# Heavy-chain substitutions in an antibody Fv against a nuclear transport factor 2 family protein

The target is a nuclear transport factor 2 family protein from Alphaproteobacteria.

Target sequence: MTGAPDEVAVRSLMKRYFDGLYHSDSTVLRSVFHDDLTYVNGTIGTYEHMGLEAYMTRIDARTPPATRGDPREEVIERVVFKGDQIGLVEARMTMMGRNYQDLLTLINTEDGWRVLTKVFSIVERKE

Starting Fv, numbered sequentially along each chain: VH: EVQLVQSGAEVKKPGSSVKVSCKASGGSTNLHNLSWVRQAPGQGLEWMGGIDLIFDETNYAQKFQGRVTITADESTSTAYMELSSLRSEDTAVYYCARIFVYRGNTYVASWGQGTLVTVSS VL: NFMLTQPHSVSESPGKTVTISCTRSSGSIGSNYVYWYQQRPGSAPTTVIYRNDKRSSGVPDRFSGSIDSSSNSASLTISGLKTEDEADYYCQSYDSSLKGLVFGGGTKLTVL

Modelled complex:
Amino acid sequence: MTGAPDEVAVRSLMKRYFDGLYHSDSTVLRSVFHDDLTYVNGTIGTYEHMGLEAYMTRIDARTPPATRGDPREEVIERVVFKGDQIGLVEARMTMMGRNYQDLLTLINTEDGWRVLTKVFSIVERKE
Amino acid sequence: EVQLVQSGAEVKKPGSSVKVSCKASGGSTNLHNLSWVRQAPGQGLEWMGGIDLIFDETNYAQKFQGRVTITADESTSTAYMELSSLRSEDTAVYYCARIFVYRGNTYVASWGQGTLVTVSS
Amino acid sequence: NFMLTQPHSVSESPGKTVTISCTRSSGSIGSNYVYWYQQRPGSAPTTVIYRNDKRSSGVPDRFSGSIDSSSNSASLTISGLKTEDEADYYCQSYDSSLKGLVFGGGTKLTVL
Repeated sequence: MTGAPDEVAVRSLMKRYFDGLYHSDSTVLRSVFHDDLTYVNGTIGTYEHMGLEAYMTRIDARTPPATRGDPREEVIERVVFKGDQIGLVEARMTMMGRNYQDLLTLINTEDGWRVLTKVFSIVERKE
Repeated sequence: EVQLVQSGAEVKKPGSSVKVSCKASGGSTNLHNLSWVRQAPGQGLEWMGGIDLIFDETNYAQKFQGRVTITADESTSTAYMELSSLRSEDTAVYYCARIFVYRGNTYVASWGQGTLVTVSS
Repeated sequence: NFMLTQPHSVSESPGKTVTISCTRSSGSIGSNYVYWYQQRPGSAPTTVIYRNDKRSSGVPDRFSGSIDSSSNSASLTISGLKTEDEADYYCQSYDSSLKGLVFGGGTKLTVL
């Protein structure tokens, strides 16, 4: 059990999260997400709710942003721990021309920290 | 309120191609999910295909597979539909359709004004 | 995949009630939400009912939607018919296996 470097571990987890999404790498992303992942797109008009397998299937089917050289910006805005077993990450990223705001819940497992829920929205571009 | 503004009417010869554009303006200009639906004179609505830009997925109705290409340019908030190897039965009004997703179901939230494509010799 | 079947036409007098059916050919009507569109001559369609039974903004409460699992169908009901209700009406559902929209054949409503 490694409690002392938890922030380092979570920041490493988030690097794999961002890289996995940018490269559409489901192998990397499976090391980030818990098997019981809940994915929720909370953007009005694009609401979707899915588990890990459905999400990875869709990731595998898409052209990776990296092959197009899409611009990326990734920011960990806040990391919060509630004891040594659960946490929260607030993040934002730019990917595929869209700005994402993420609320990620974390759980500490025998295999290390994992993202259990991903709730996000896309920031609307207005004229 | 967002509006979908389509390119103007076209007259085409059989065997040629047409590319219709659809620009989102006047509100939220993000294109997340968009479909193309056509309507031949006196006929019903026929889904041709669509694009999900969040996952970069395209899906086409079997009838149009191989002849239709749907693309989008997020930087200009514009989607495109190109139909090749045109025949007289492709004469129709072509609608772009802004798609909303709810719990895995998709539906049309708003429609473009339509683009008449006439295919004649 | 499945088809949605609508009557080709219906007619009714002003003030009366009409019901337009939308029957699903395979699988349960309840597996996917049903949506209804109104199209007046020369115009693009507009949404009148979403998610089976909810009215779009600005749609009068005399429009209602319902699902009947026993007949495997959806229905659009218009009470207190007005001449401005004369239009073509389409039901629509989503086919997850095709990842695409399925429209009914359309119903021409005539108000006489």

All structures and outcomes here are computed predictions rather than measurements, and real binding may differ.

## Trial 1: heavy Thr29Arg

When heavy Thr29Arg enters the starting design, which is the first reference, predicted affinity falls. In CDR-H1, heavy Thr29 hydrogen-bonds to target Arg125 through both backbone and side chain, and rests against target Glu127. The variant has no reliable pose, but a long arginine probably cannot replace the short hydroxyl bond to the target backbone. The reference stands.

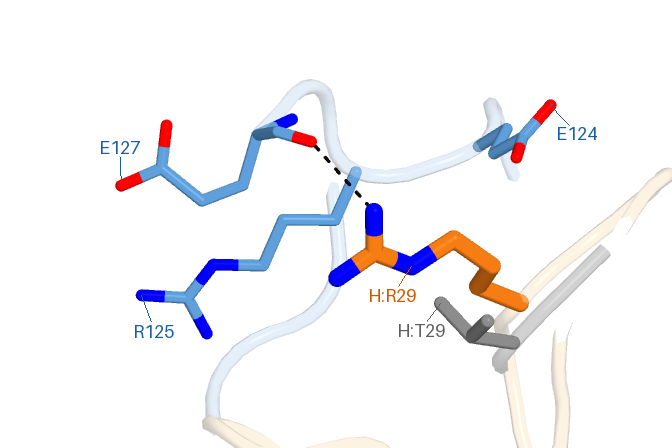
Heavy Thr29Arg, with the old side chain in gray, the new one in orange, and target Glu124, Arg125 and Glu127 in blue. Here and below, any dashes link polar atoms that lie close in one sampled model; some don't hold up in repeat predictions, and the text doesn't count them.

## Trial 2: heavy Val101Ile

Predicted affinity after heavy Val101Ile is about unchanged. Either CDR-H3 residue pairs its backbone with target Gly45 and Tyr47 and lies against target Thr46 and Glu48, so the extra carbon appears to add little. Elsewhere, heavy Gly27 loses its backbone bond to target Glu127. Valine is retained.

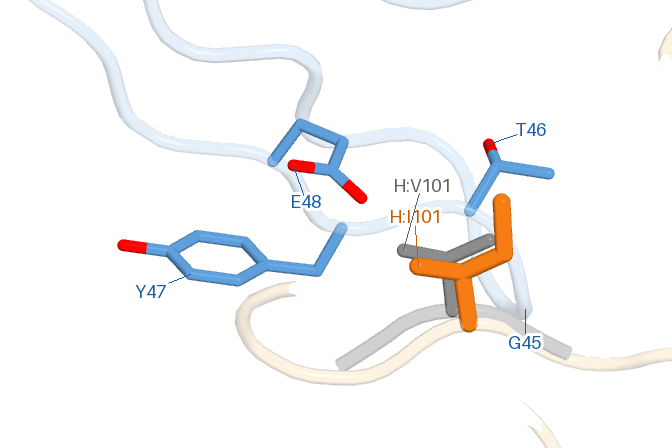
Heavy Val101Ile beside target Gly45, Thr46, Tyr47 and Glu48.

## Trial 3: heavy Phe55Leu

Compared with the reference, heavy Phe55Leu produces looser predicted binding. The phenylalanine, in CDR-H2, sits against target Met50 on a strand and target Tyr55 and Arg58 on a helix. The leucine variant cannot be placed with confidence and is dropped. Hydrophobicity alone seems insufficient here without the broad face of a ring.

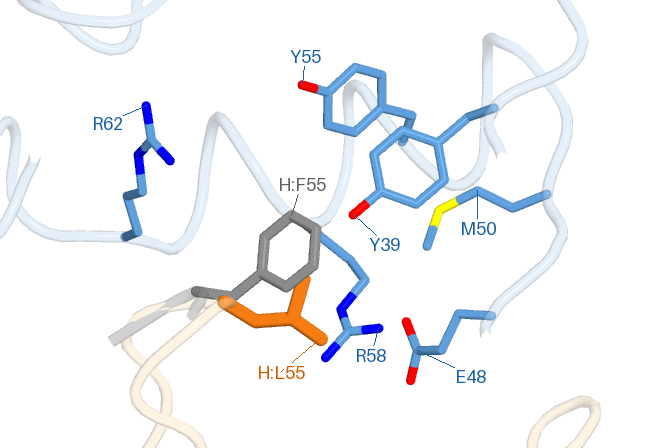
Heavy Phe55Leu, overlaid on the earlier pose, with target Met50, Tyr55 and Arg58.

## Trial 4: heavy Leu53Tyr and Phe100Ile

Swapping in heavy Leu53Tyr and Phe100Ile is expected to leave the Fv a weaker binder. In the reference, the backbone of heavy Leu53 in CDR-H2 bonds to target Arg98, and heavy Phe100 in CDR-H3 covers target Gly45. The new contacts are uncertain. Tyrosine may crowd its site, or isoleucine may fit less well over a glycine than a flat ring does. Neither is kept.

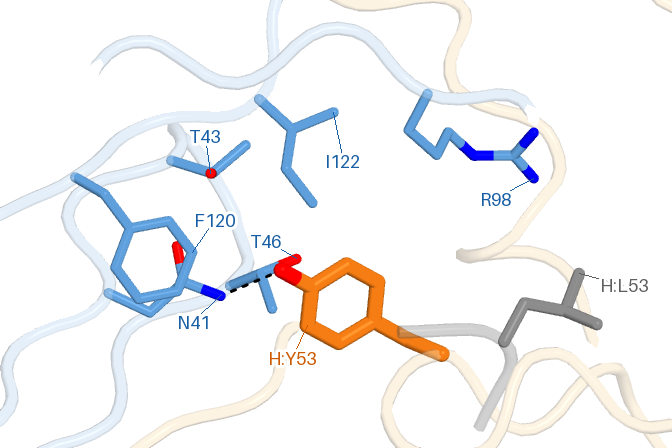
Heavy Leu53Tyr near target Thr46, Arg98, Phe120 and Ile122.

## Trial 5: heavy Phe55Arg

With heavy Phe55Arg in place, computed affinity falls, and no dependable binding geometry emerges. The substitution removes the ring that meets target Met50, Tyr55 and Arg58, and would put a positive charge beside that arginine. Both changes are plausibly unfavorable. Phenylalanine stays.

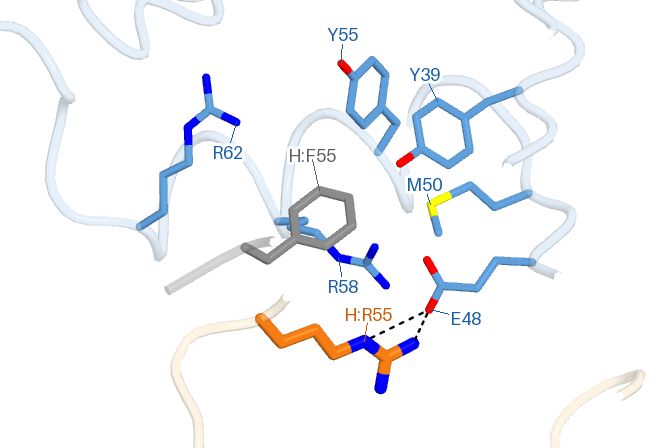
Heavy Phe55Arg with target Met50, Tyr55, Arg58 and Arg62.

## Trial 6: heavy Phe55Tyr and Glu57Arg

Modelled affinity after heavy Phe55Tyr and Glu57Arg is reduced. Heavy Glu57 in CDR-H2 forms a salt bridge with target Arg58, which heavy Phe55 also touches. The variant's pose is unresolved. Charge reversal could turn attraction into repulsion, although a cost from the tyrosine hydroxyl cannot be excluded. The pair is discarded.

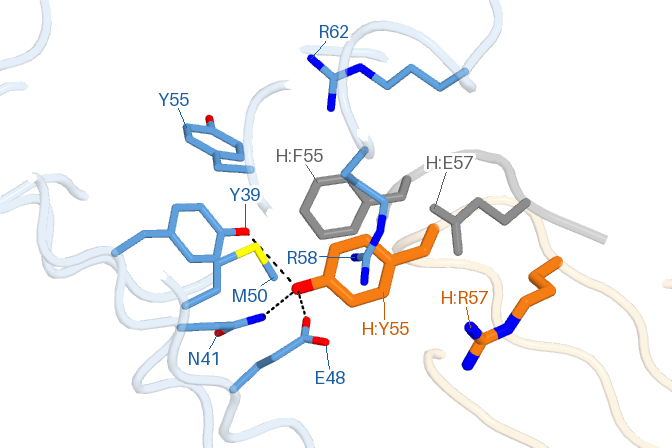
Heavy Phe55Tyr and Glu57Arg with target Met50, Tyr55, Arg58 and Arg62.

## Trial 7: heavy Ser28Asp and Phe100Lys

Relative to the reference, heavy Ser28Asp with Phe100Lys gives looser predicted binding. Heavy Ser28 in CDR-H1 hydrogen-bonds to target Glu124, which an aspartate could repel. Lysine replaces the ring over target Gly45 with a flexible, charged chain. No trustworthy pose is available, and either change could be responsible. The reference is unchanged.

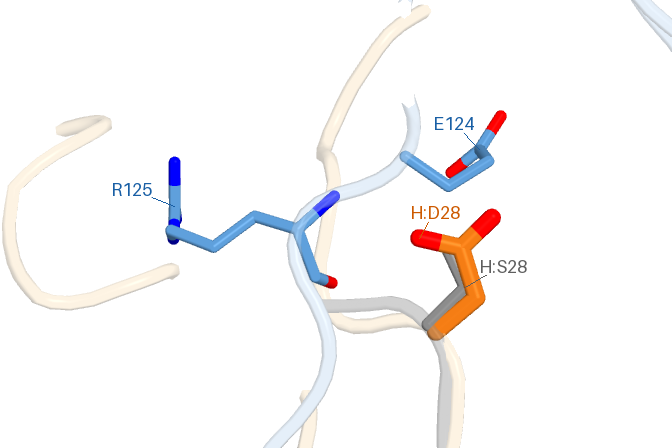
Heavy Ser28Asp, overlaid on the earlier pose, with target Glu124 and Arg125.

## Trial 8: heavy Asn33Ile and Gly104Asn

Swapping in heavy Asn33Ile and Gly104Asn is predicted to make the Fv a far stronger binder. Neither original residue contacts the target consistently. Now heavy Ile33 in CDR-H1 lies against target Thr46 and Glu48, and heavy Asn104 in CDR-H3 pairs backbone to backbone with target His49.

The pose also shifts. Heavy Asn30 meets target Thr43, heavy Phe55 meets target Glu48, and heavy Arg98 bonds to the backbone of target Gly45. Heavy Gly26 and Gly27 give up hydrogen bonds to target Glu127, as does heavy Ser28 to target Glu124. A closer fit along target residues 43 to 49 appears to outweigh these losses, though neither substitution can be credited alone. This variant becomes the reference.

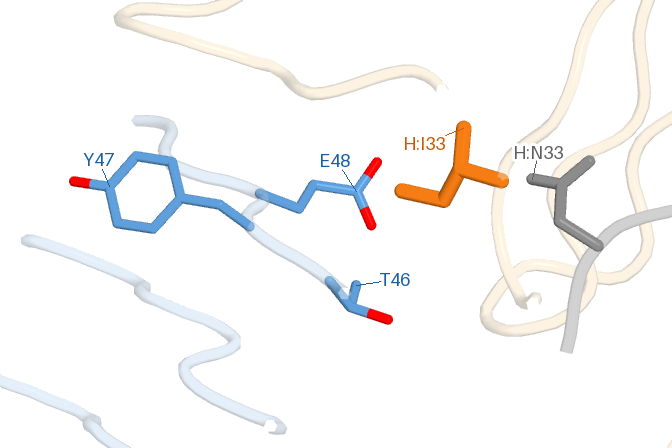
Heavy Asn33Ile beside target Thr46, Tyr47 and Glu48.

## Trial 9: heavy Asp52His

When heavy Asp52His is introduced, predicted affinity falls sharply. The CDR-H2 aspartate forms a salt bridge with target Arg58 while lying near the like charge of target Glu48. Histidine hydrogen-bonds to both, but the salt bridge disappears and the pose moves.

Heavy Ser28 and Leu31 regain contact with target Glu124 and Arg98, respectively, while heavy Asn30 leaves target Thr43, and heavy Ile33 and Phe55 leave target Glu48. The salt bridge may therefore help hold the favored pose despite the nearby repulsion. Aspartate is retained.

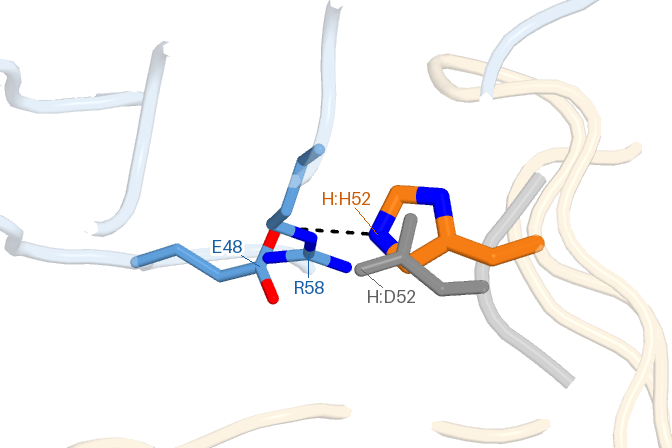
Heavy Asp52His with target Glu48 and Arg58.

## Trial 10: heavy Asn104Tyr

Computed affinity after heavy Asn104Tyr is greatly reduced. Heavy Asn104 bonds to target His49 through the backbone, which tyrosine could do in principle, yet the variant has no well-defined pose. The bulky ring may keep the backbones apart. Asparagine stays.

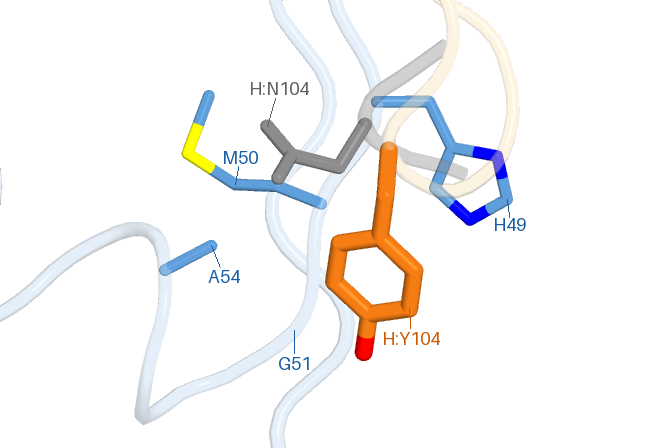
Heavy Asn104Tyr, overlaid on the earlier pose, with target His49, Met50, Gly51 and Ala54.

## Trial 11: heavy Arg98Gln

Against the reference, heavy Arg98Gln produces far looser modelled binding. This CDR-H3 arginine hydrogen-bonds to the backbone of target Gly45. Glutamine is shorter and neutral and may not reach, although the variant's placement is too uncertain to confirm this. It is not carried forward.

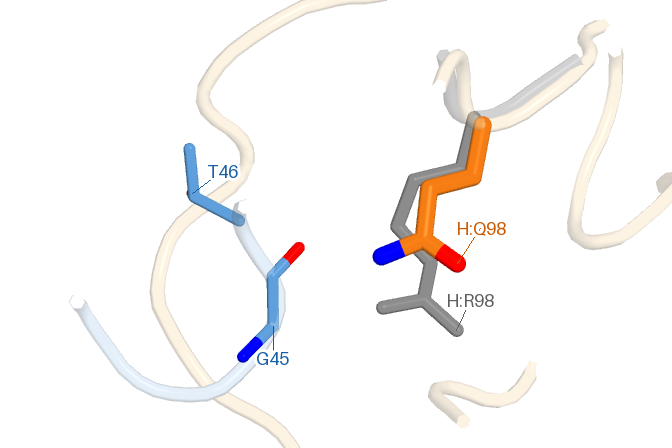
Heavy Arg98Gln with target Gly45 and Thr46.

## Trial 12: heavy Asp52Gly and Phe55Leu

Introducing heavy Asp52Gly and Phe55Leu is expected to leave a much weaker binder. The pair removes a salt bridge to target Arg58 and the ring that contacts target Tyr39, Glu48, Met50, Tyr55 and Arg58. No reliable complex is predicted. The loss agrees with the earlier single substitutions at these positions but cannot be divided between them. The reference stands.

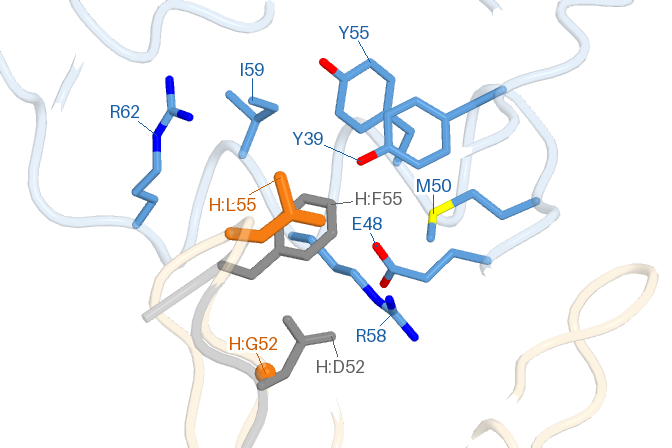
Heavy Asp52Gly and Phe55Leu with target Tyr39, Glu48, Met50, Tyr55 and Arg58.

## Trial 13: heavy Ser28Arg and Ile33Asn

With heavy Ser28Arg and Ile33Asn in the Fv, predicted affinity falls. Heavy Ser28 only grazes target Ile44, whereas the arginine lies against target Glu124. Heavy residue 33 trades packing against target Thr46 and Glu48 for a hydrogen bond to that glutamate. Heavy Ile54 gains contact with target Ile122, and heavy Phe55 loses target Glu48.

Nonpolar packing may suit heavy position 33 better than a hydrogen bond, but the arginine could also contribute to the loss. Neither substitution is kept.

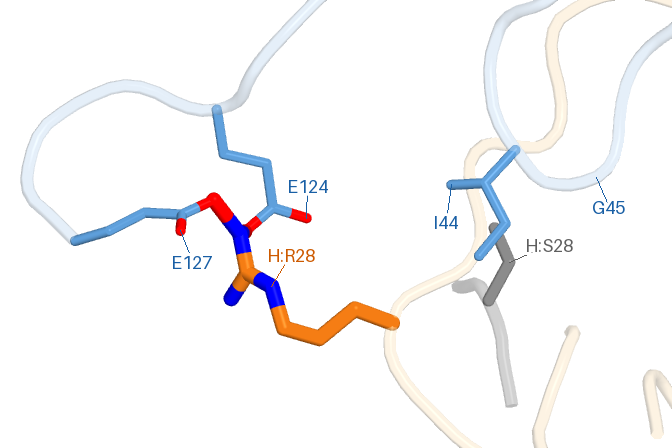
Heavy Ser28Arg with target Ile44, Gly45, Glu124 and Glu127.

## Trial 14: heavy Thr106Pro

Predicted affinity after heavy Thr106Pro is improved. Neither residue touches the target persistently, so contacts do not explain the gain. Proline restricts the backbone and may steady CDR-H3 in its bound shape. The variant becomes the reference.

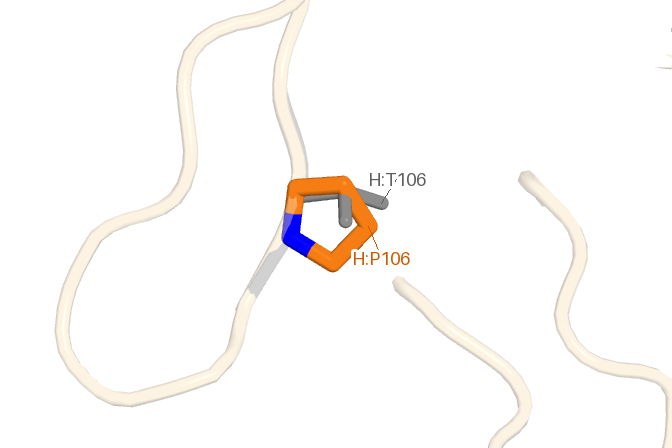
Heavy Thr106Pro, with no target residue near enough to be drawn.

## Trial 15: heavy Phe55Trp and Arg103Asn

Compared with the reference, heavy Phe55Trp with Arg103Asn produces tighter predicted binding. Tryptophan keeps contact with target Tyr55 and Arg58, gives up target Tyr39 and Met50, and reaches target Ile59 and Arg62. It also hydrogen-bonds to target Glu48, which a phenyl ring cannot do.

In CDR-H3, heavy Asn103 preserves the arginine's backbone pairing with target His49 and adds further hydrogen bonding to that residue. Heavy Ile54 settles against target Thr46 and Glu48. Either substitution may drive the gain, and both are kept.

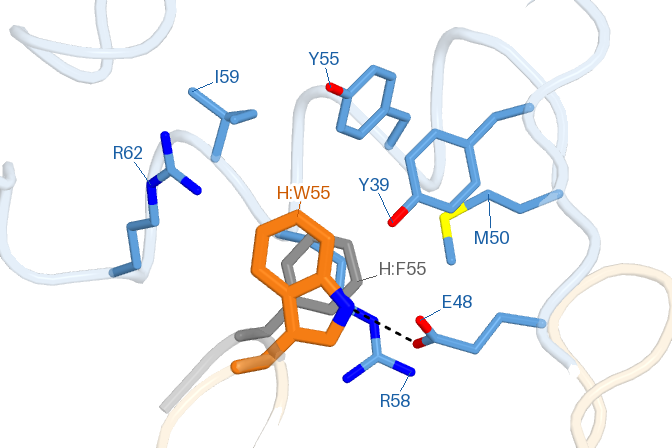
Heavy Phe55Trp with target Glu48, Tyr55, Arg58, Ile59 and Arg62.

## Final design

The best design carries heavy Asn33Ile, Phe55Trp, Arg103Asn, Gly104Asn and Thr106Pro, with the light chain unchanged. It has a confidently modelled interface and is predicted to bind far more strongly than the start.

Final sequence: VH: EVQLVQSGAEVKKPGSSVKVSCKASGGSTNLHILSWVRQAPGQGLEWMGGIDLIWDETNYAQKFQGRVTITADESTSTAYMELSSLRSEDTAVYYCARIFVYNNNPYVASWGQGTLVTVSS VL: NFMLTQPHSVSESPGKTVTISCTRSSGSIGSNYVYWYQQRPGSAPTTVIYRNDKRSSGVPDRFSGSIDSSSNSASLTISGLKTEDEADYYCQSYDSSLKGLVFGGGTKLTVL

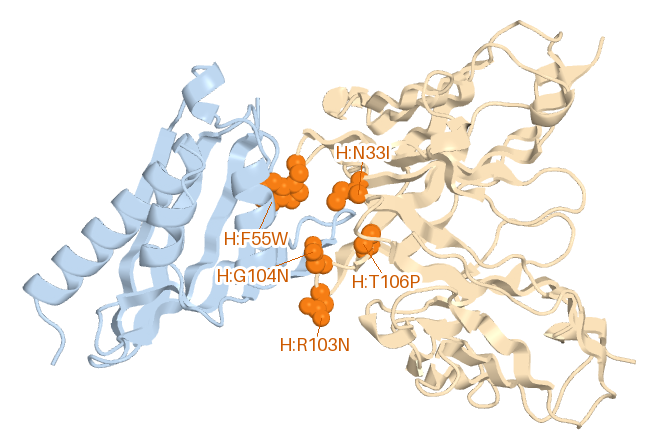
The final complex, with the target in pale blue, the Fv in pale orange and side chains that differ from the start as orange spheres.

## What this target wants from a binder

The predictions favor a heavy chain that follows the target's loop and strand from Thr43 to His49. Heavy Val101, Asn103 and Asn104 pair with the strand's backbone, nonpolar heavy Ile33 and Ile54 cover target Thr46 and Glu48, and heavy Phe100 and the long heavy Arg98 engage target Gly45. Proline is favored at heavy 106, apparently through an indirect effect.

At the adjoining helix, the predictions favor a large aromatic at heavy 55, with acidic residues at heavy 52 and 57 facing target Arg58. They disfavor leucine or arginine at heavy 55, histidine at heavy 52, glutamine at heavy 98, tyrosine at heavy 104 and, in the starting design, arginine at heavy 29. The preferences at heavy 33, 57, 100 and 103, and for tryptophan over phenylalanine at heavy 55, are less certain because they rest on paired substitutions.